# Design review: an antibody Fv against a stress responsive alpha-beta barrel protein

The target is a stress responsive alpha-beta barrel domain-containing protein from Flavobacteriaceae, with the sequence: MMLHTVVFKLKYEKESPKESQFFNEVSKLSLIPGVLNFKIFRQTSNKNDFDYCLSMKFETIKEYENYNNNPIHVHFVETYWVNYVEKFLELDYESY

The starting Fv is: VH: DVQLQESGPSLVKPSQTLSLTCSVTGDSIDNDGWSWIRKFPGNRLEYMGYVFEGRLTYYNPSLKSRISITRDTSKNQYYLDLNSVTTEDTATYYCANVDLEYWGQGTLVTVSA VL: DIVLTQSPATLSVTPGNSVSLSCRASQSINEWLHWYQQKSHESPRLLIKAASTRASGIPSRFSGSGSGTDFTLSINSVETEDFGMYFCQQSYTLPPTFGGGTKLEIK

Here is the predicted structure of the unmutated complex.
């Protein structure tokens, strides 16, 4: 079981139309096979400058690699992620 | 265990709006995305769309602006509205989670004058 | 949209024999093809995900193979409970699409 997370900040104002468009496109990633427990979170800590987190699980590293290469994901990255995200940090975990 | 149940009218007249409800038990609808699928006479299946937390949606381009999928967390339900129906919308309608692993039993909706 | 073509449309078999069902995609979908069973008056049931991985609780007589454009569902030693419709579904691109189905019936 792999927990894949990414924390990020968007170039656009919170609750703007561009932000709403971005998250509507994010939700399409939940359709990619092998994605489990897909969640979108808002930041509540003041200890860092990221505003959001995407969180999902995969049963295996292979399923994560397949997700990463799936055309839904590739299109999302090339069209929305690169253009809308100001900064991000990927945080990937396995059970302790 | 997650269970889904469709409900709504079995007969709708052309040009009206087809409205269906999916009731979810065994989990909160906040924990997944929720889809509608339909099966036409002749066994052709069509993915219609989904709703996710916070009004996030996807609609099959074949349905364009005719479709709306919404949810009500307080009732643990989500809904399909399909506008301006014709006899070609006659089908069995299923609700399912976004991974298409858990399905409702389906409800036949006939569009007829 | 990706078109999935299932063959044969109907497959008649005597219980105890083995069968193979075909699904072909209009373009490569890697391994992102899934198989469903639907018996009369029941909801679809996921059998195989990602071409070859059995879903939880699915008997080992069901297996899947293939990648790219050519996929096969195999049922070893068909049981009477296996008769019904079988659909393939792709999740490689949006919208997800389904094949036209294969009816498995008693010979």
């Amino acid at each position: 079981m792999m927990l894949h997370t990414v924390v990020f900040k968007l170039k656009y104002e919170k609750e703007s139309p561009k932000e709403s468009q971005f998250f509507n496109e994010v939700s399409k990633l939940s359709l990619i096979p092998g994605v489990l427990n897909f969640k979108i979170f808002r930041q509540t800590s003041n200890k860092n400058d990221f505003d959001y987190c995407l969180s999902m699980k995969f049963e295996t590293i292979k399923e994560y690699e397949n997700y990463n290469n799936n055309p839904i994901h590739v299109h999302f990255v090339e069209t929305y992620w690169v253009n809308y995200v100001e900064k991000f940090l990927e945080l990937d975990y396995e059970s302790y | 265990d997650v269970q889904l149940q469709e409900s709504g009218p079995s007969l709708v007249k052309p040009s009206q709006t087809l409205s269906l409800t999916c009731s979810v038990t065994g989990d909160s609808i906040d924990n997944d995305g929720w889809s509608w699928i339909r099966k036409f006479p002749g066994n052709r299946l069509e993915y219609m769309g989904y709703v996710f937390e916070g009004r996030l949606t996807y609609y099959n381009p074949s349905l364009k602006s005719r479709i709306s999928i919404t949810r009500d967390t307080s009732k643990n339900q989500y809904y399909l509205d399909l506008n301006s129906v014709t006899t070609e919308d006659t089908a069995t309608y299923y609700c399912a989670n976004v991974d298409l692993e858990y399905w409702g039993q389906g409800t036949l909706v006939t569009v007829s004058a | 949209d990706i078109v999935l073509t299932q063959s044969p449309a109907t497959l008649s078999v005597t219980p105890g024999n083995s069968v193979s069902l075909s699904c072909r995609a209009s373009q490569s979908i890697n391994e992102w093809l899934h198989w469903y069973q639907q018996k009369s008056h029941e909801s679809p049931r996921l059998l195989i995900k990602a071409a070859s991985t059995r879903a939880s609780g699915i008997p080992s007589r069901f297996s899947g193979s293939g990648s790219g454009t050519d996929f096969t569902l195999s049922i070893n030693s068909v049981e009477t409970e296996d008769f019904g419709m079988y659909f393939c579904q792709q999740s490689y691109t949006l919208p997800p699409t389904f094949g036209g189905g294969t009816k498995l019936e008693i010979k």

The site runs along the target helix from S20 to L31, through a loop containing P33 and V35, to a strand carrying K39, I40 and R42. It also takes in a largely helical stretch from K62 to I72. Numbering is sequential along each chain, and binder residues are marked heavy or light. All structures and binding effects here are computed, not measured. The starting Fv has no reliably modelled position on the target.

1. Heavy F52W enlarges an aromatic in CDR-H2, and light L94D puts a charge in CDR-L3. Neither original residue has established contacts. The pair is predicted to reduce affinity relative to the start. Placement stays uncertain, so no contact explains the loss.

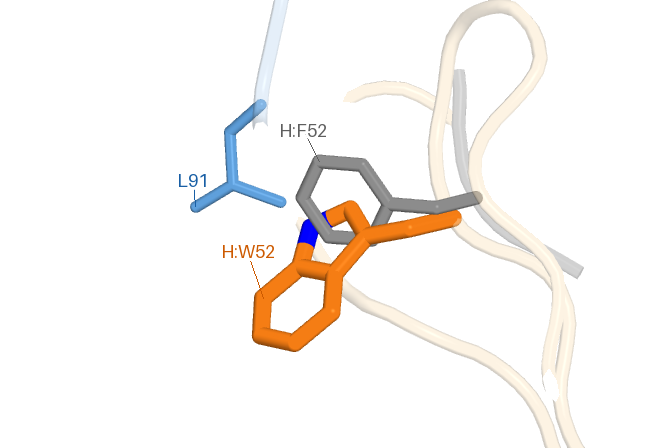
Heavy F52W near target L91, with the old binder laid onto the new pose; close-ups show the old side chain in gray, the new in orange and target residues in blue. Each close-up shows one of several predicted models, with close polar atoms joined by dashes; the discussion ignores those that don't recur across predictions.

2. Light E31D shortens an acidic CDR-L1 side chain whose partners are unknown. The computed verdict is an impaired binder. The charge is kept with less reach, but without a dependable pose the cause is unclear.

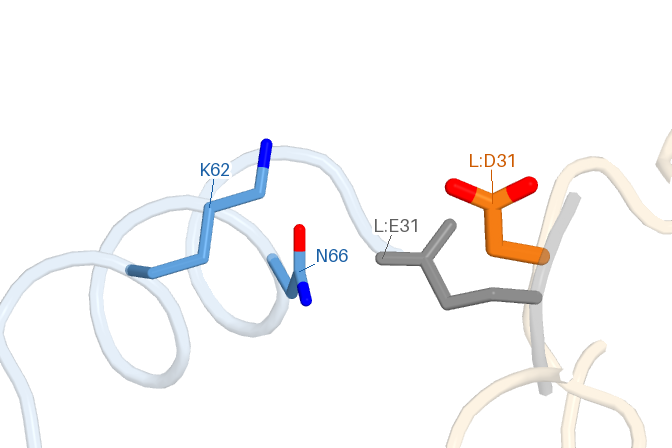
Light E31D with target K62 and N66.

3. Light W32L/T93M trades a CDR-L1 ring for a smaller hydrophobe and a CDR-L3 hydroxyl for a flexible thioether, again at positions with no assigned contacts. The variant is expected to bind less strongly. It finds no settled pose, and the two effects cannot be separated.

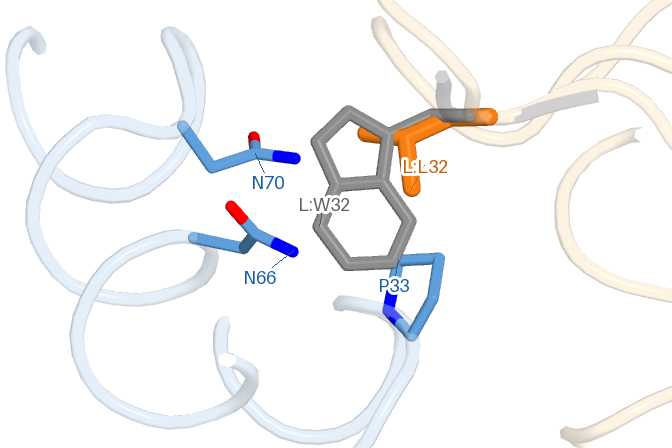
Light W32L with target P33, N66 and N70.

4. Heavy Y50D/T57S swaps a tyrosine for a short acid and removes a methyl group, both in the still unplaced CDR-H2. The predicted effect on binding is a reduction. Losing aromatic surface may matter, though the model offers no trustworthy contacts to check.

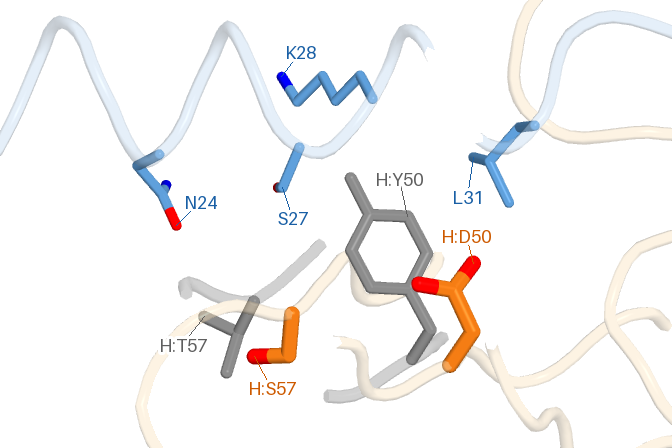
Heavy Y50D/T57S with target N24, S27, K28 and L31.

5. Heavy F52Y adds only a hydroxyl to a ring with no known partner. In the model, this appears to compromise binding. The interface remains undefined and gives no reason.

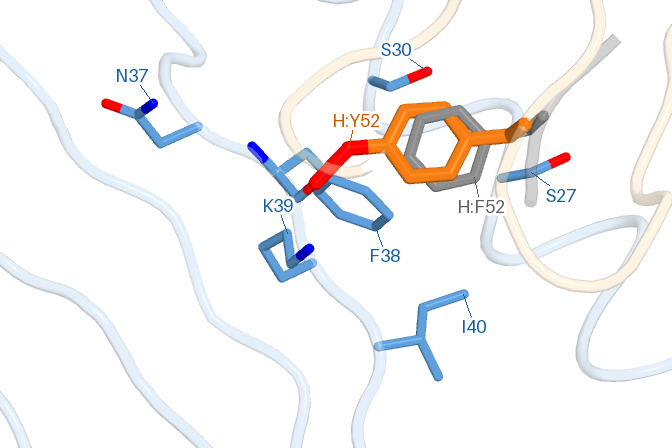
Heavy F52Y with target S27, S30, F38 and I40.

6. Heavy Y58Q replaces another CDR-H2 aromatic, its contacts also unresolved, with an amide. The modelled hold on the target is weaker and the pose still uncertain. The starting Fv remains the best design so far.

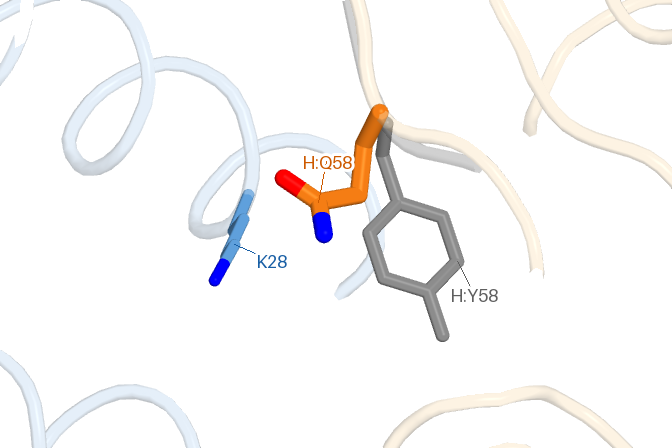
Heavy Y58Q with target K28.

7. Heavy L56W/D99H puts a large ring in CDR-H2 and exchanges a CDR-H3 acid for histidine. Neither old residue has a defined partner. The pair is predicted to enhance affinity and is carried forward. A confident pose emerges: heavy W56 lies against target S20, F23, N24 and S27, while heavy H99 hydrogen bonds to the backbone of S30, I32 and V35 and packs against V35. A broad ring on the helix and a polar partner for the loop plausibly anchor the Fv, though this variant cannot divide the credit.

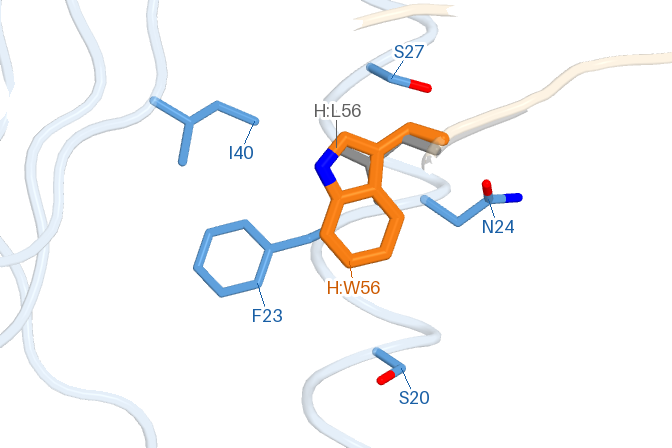
Heavy L56W with target S20, F23, N24, S27 and I40.

8. Heavy T57I and light L94F come next. Heavy T57 hydrogen bonds through its backbone to target N24, and light L94 rests against K28. The prediction is an impaired binder, and the pose becomes unreliable again. Isoleucine could in principle keep a backbone bond, so added bulk at either position may be disturbing the fit.

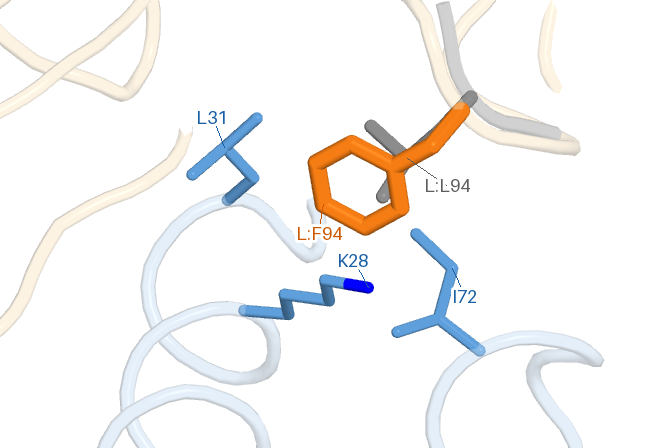
Light L94F with target K28, L31 and I72.

9. Light S91Q lengthens a small CDR-L3 residue that touches target P33. The variant is expected to bind much more strongly and becomes the best design so far. Light Q91 hydrogen bonds to the backbone of target L31, which serine is probably too short to reach. The surroundings adjust: light Y92 gains packing and a backbone hydrogen bond at N70, heavy H99 trades its I32 bond and V35 packing for contact with L31, and light H34 leaves P33.

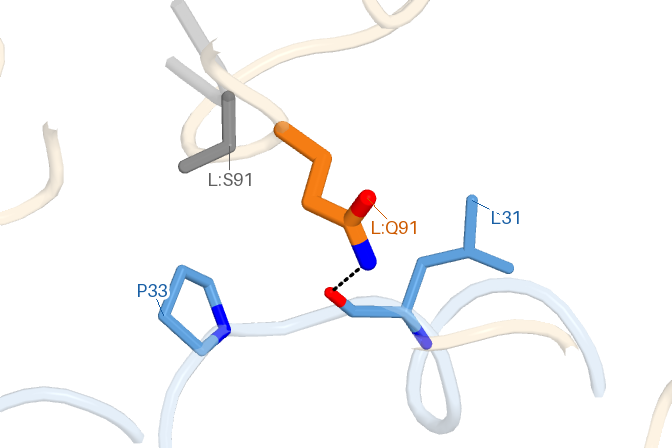
Light S91Q with target L31 and P33.

10. Heavy Y58L and light Y92R remove two aromatics. Heavy Y58 only grazes target K28, whereas light Y92 packs against N70 and P71 and bonds to N70 through its backbone. The predicted effect is a large reduction in binding. Heavy L58 packs against K28, but light R92 keeps only P71, and light W32 and T93 lose P33 and P71 respectively. The loosened light chain is a likely cause, despite added CDR-H3 contacts.

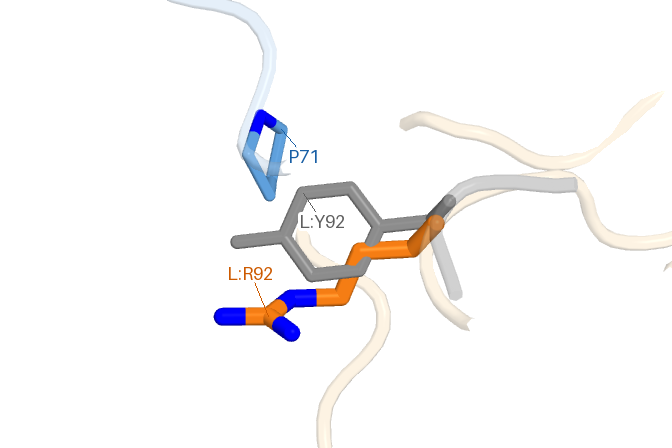
Light Y92R near target P71, with the old binder laid onto the new pose.

11. Heavy V98T and light P96Y both border target L31, which the valine packs against and the proline just brushes. In the model, the pair appears to compromise binding severely. Heavy T98 keeps its contact, and light Y96 packs against L31 and bonds to its backbone. However, light Q91 loses its own bond there, and packing at N70 and P71 thins. The tyrosine may displace a better arrangement, and threonine may be too polar beside a leucine.

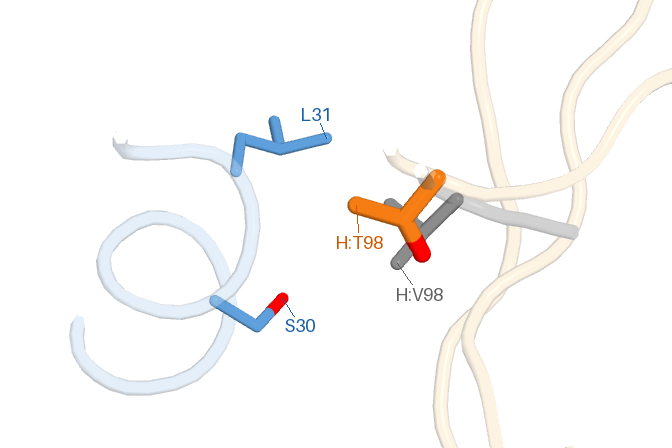
Heavy V98T with target S30 and L31.

12. Heavy Y50F is paired with light L94M. Heavy Y50 packs against target S27 and L31 and hydrogen bonds to the S27 side chain and the backbone of S27 and K28; light L94 touches K28 and I72. The modelled hold is weaker. Heavy F50 still packs on the helix but makes no hydrogen bonds, while light M94 shifts from K28 to L31. The missing hydroxyl is a plausible cause, though it is not tested alone.

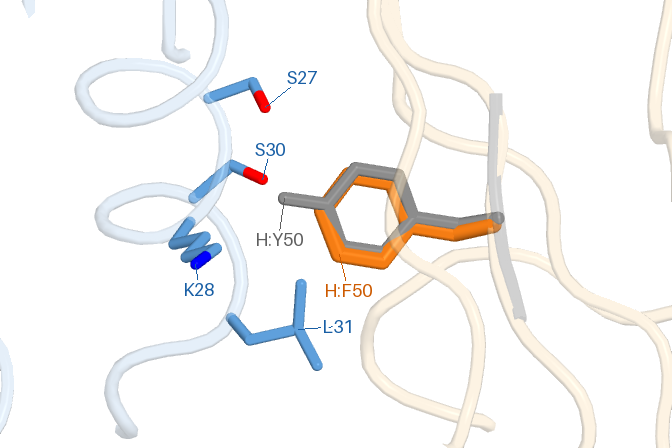
Heavy Y50F with target S27, K28, S30 and L31.

13. Heavy Y50W alone puts a larger ring in place of that same hydrogen-bonding tyrosine. It is predicted to reduce affinity sharply. Heavy W50 packs against target K28 and L31 but loses the hydrogen bonds and all contact with S27. Together with the earlier phenylalanine and aspartate variants, this suggests the helix needs a hydroxyl held at tyrosine's reach.

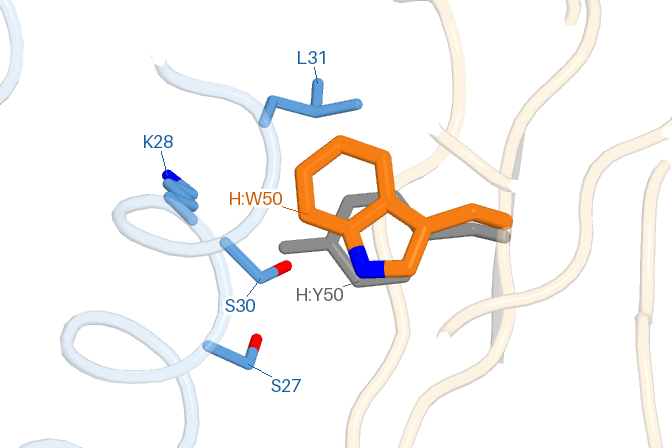
Heavy Y50W with target S27, K28, S30 and L31.

14. Heavy F52V shrinks a ring that packs against target S27, S30, F38 and I40, and light L94Y enlarges the leucine beside K28 and I72. The computed verdict is a greatly impaired binder. Heavy V52 only skims S27 and S30, light Y94 moves to L31, and heavy Y50 loses its grip on S27. Valine probably underfills the space between helix and strand. New CDR-H1 bonds to target N37 and K39 do not compensate.

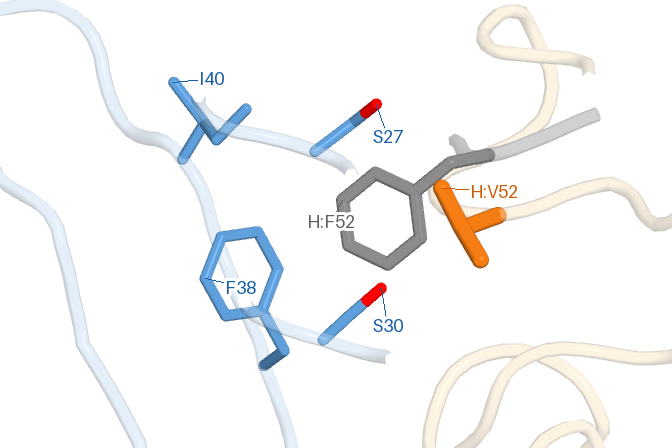
Heavy F52V with target S27, S30, F38 and I40.

15. Light W32Y/Y92W exchanges two aromatics. Light W32 packs against target P33 and N66, and light Y92 engages N70 and P71. The variant is expected to bind more strongly and is carried forward. Light Y32 keeps the packing and adds a hydrogen bond to N66, while light W92 keeps its predecessor's contacts. The new bond and the broader ring could both help.

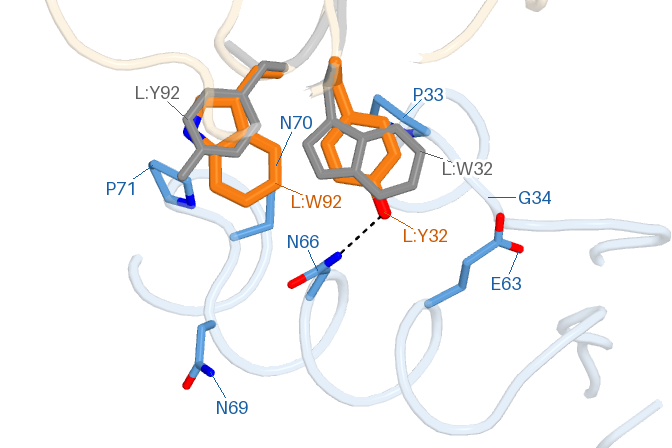
Light W32Y/Y92W with target P33, N66, N70 and P71.

16. Light W92Y restores tyrosine where tryptophan meets target N70 and P71, leaving light Y32 in place. Against the best design so far, the predicted effect is a reduction. Light Y92 has the same partners, and light E31 even gains a bond to N66. Tryptophan therefore contributes in its own right, perhaps by covering more surface, although the contacts do not show why.

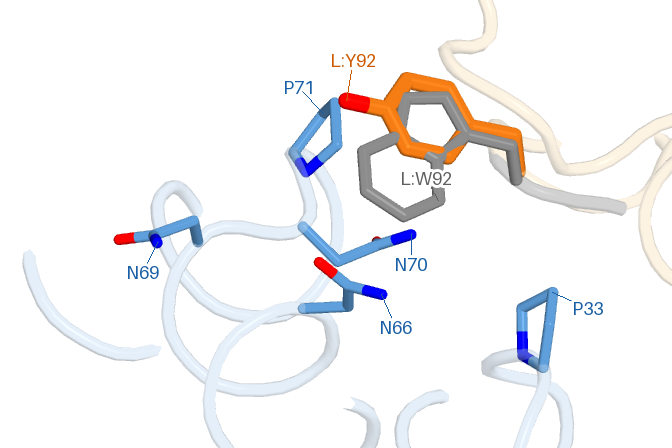
Light W92Y with target P33, N66, N69, N70 and P71.

17. Heavy W56L joins light W92Y, removing both the ring spanning target S20 to S27 and the tryptophan over N70 and P71. In the model, this appears to compromise binding greatly. Heavy L56 retains F23, N24 and S27 but no longer reaches S20. The loss exceeds that of light W92Y alone, even though heavy R55 is no longer close to the like-charged target R42. This suggests that heavy W56's wider coverage of the helix matters.

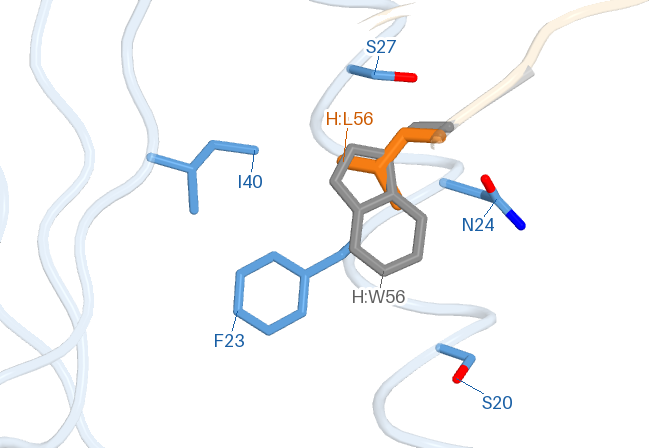
Heavy W56L with target S20, F23, N24, S27 and I40.

18. Heavy E53L replaces an acid that lies at the edge of contact with target F38, K39 and I40. The modelled hold is essentially unchanged, and the replacement is not kept. Heavy L53 packs against K39 and I40, and light P96 gains L31, but heavy F52 loses I40. Packing may simply be redistributed.

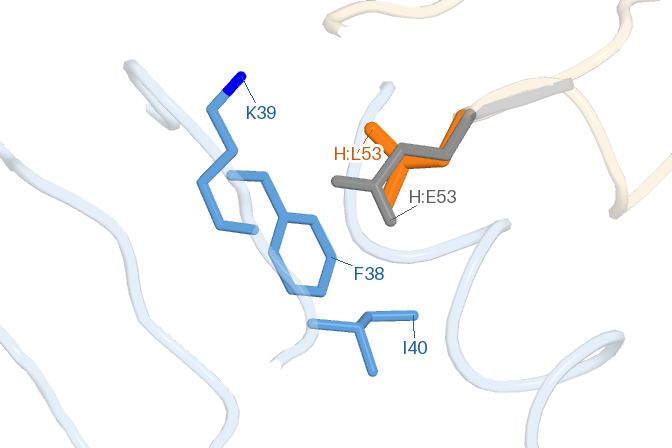
Heavy E53L with target F38, K39 and I40.

The best design overall is variant 15, carrying heavy L56W/D99H and light W32Y/S91Q/Y92W. It has a confident modelled interface and is predicted to bind far better than the start.

Its sequence is: VH: DVQLQESGPSLVKPSQTLSLTCSVTGDSIDNDGWSWIRKFPGNRLEYMGYVFEGRWTYYNPSLKSRISITRDTSKNQYYLDLNSVTTEDTATYYCANVHLEYWGQGTLVTVSA VL: DIVLTQSPATLSVTPGNSVSLSCRASQSINEYLHWYQQKSHESPRLLIKAASTRASGIPSRFSGSGSGTDFTLSINSVETEDFGMYFCQQQWTLPPTFGGGTKLEIK

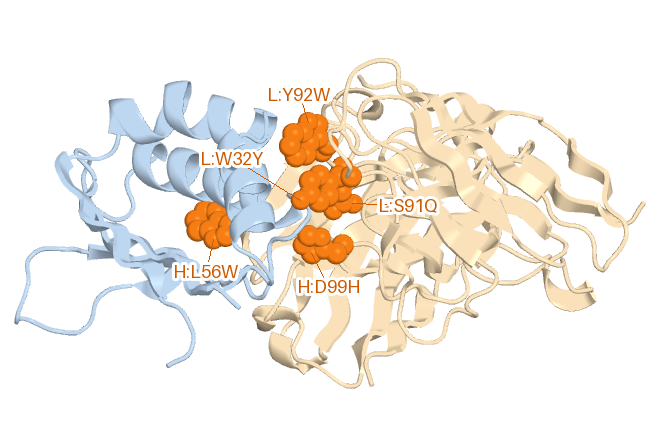
The final complex, with the target in pale blue, the binder in pale orange and side chains that differ from the start as orange spheres.

The predictions favor aromatics of particular shapes along the target's S20 to L31 helix: tryptophan at heavy 56 for coverage, tyrosine at heavy 50 for hydrogen bonds, and phenylalanine at heavy 52 between helix and strand. Around L31 and the following loop, they favor polar side chains that reach the target backbone, most clearly glutamine at light 91. Histidine at heavy 99 plays a similar role but is never tested alone.

On the other side of the site, they favor tryptophan at light 92 over N70 and P71. It is accompanied by tyrosine at light 32, bonding to N66, and glutamate at light 31, which forms a salt bridge with K62 in the final model.

The predictions argue against shrinking the key rings, removing the heavy Y50 hydroxyl, or enlarging heavy 50 or 52. Replacing light L94 and crowding L31 from light 96 also fare badly, though only in paired replacements. Extra hydrophobic contact at heavy 53 brings no predicted gain.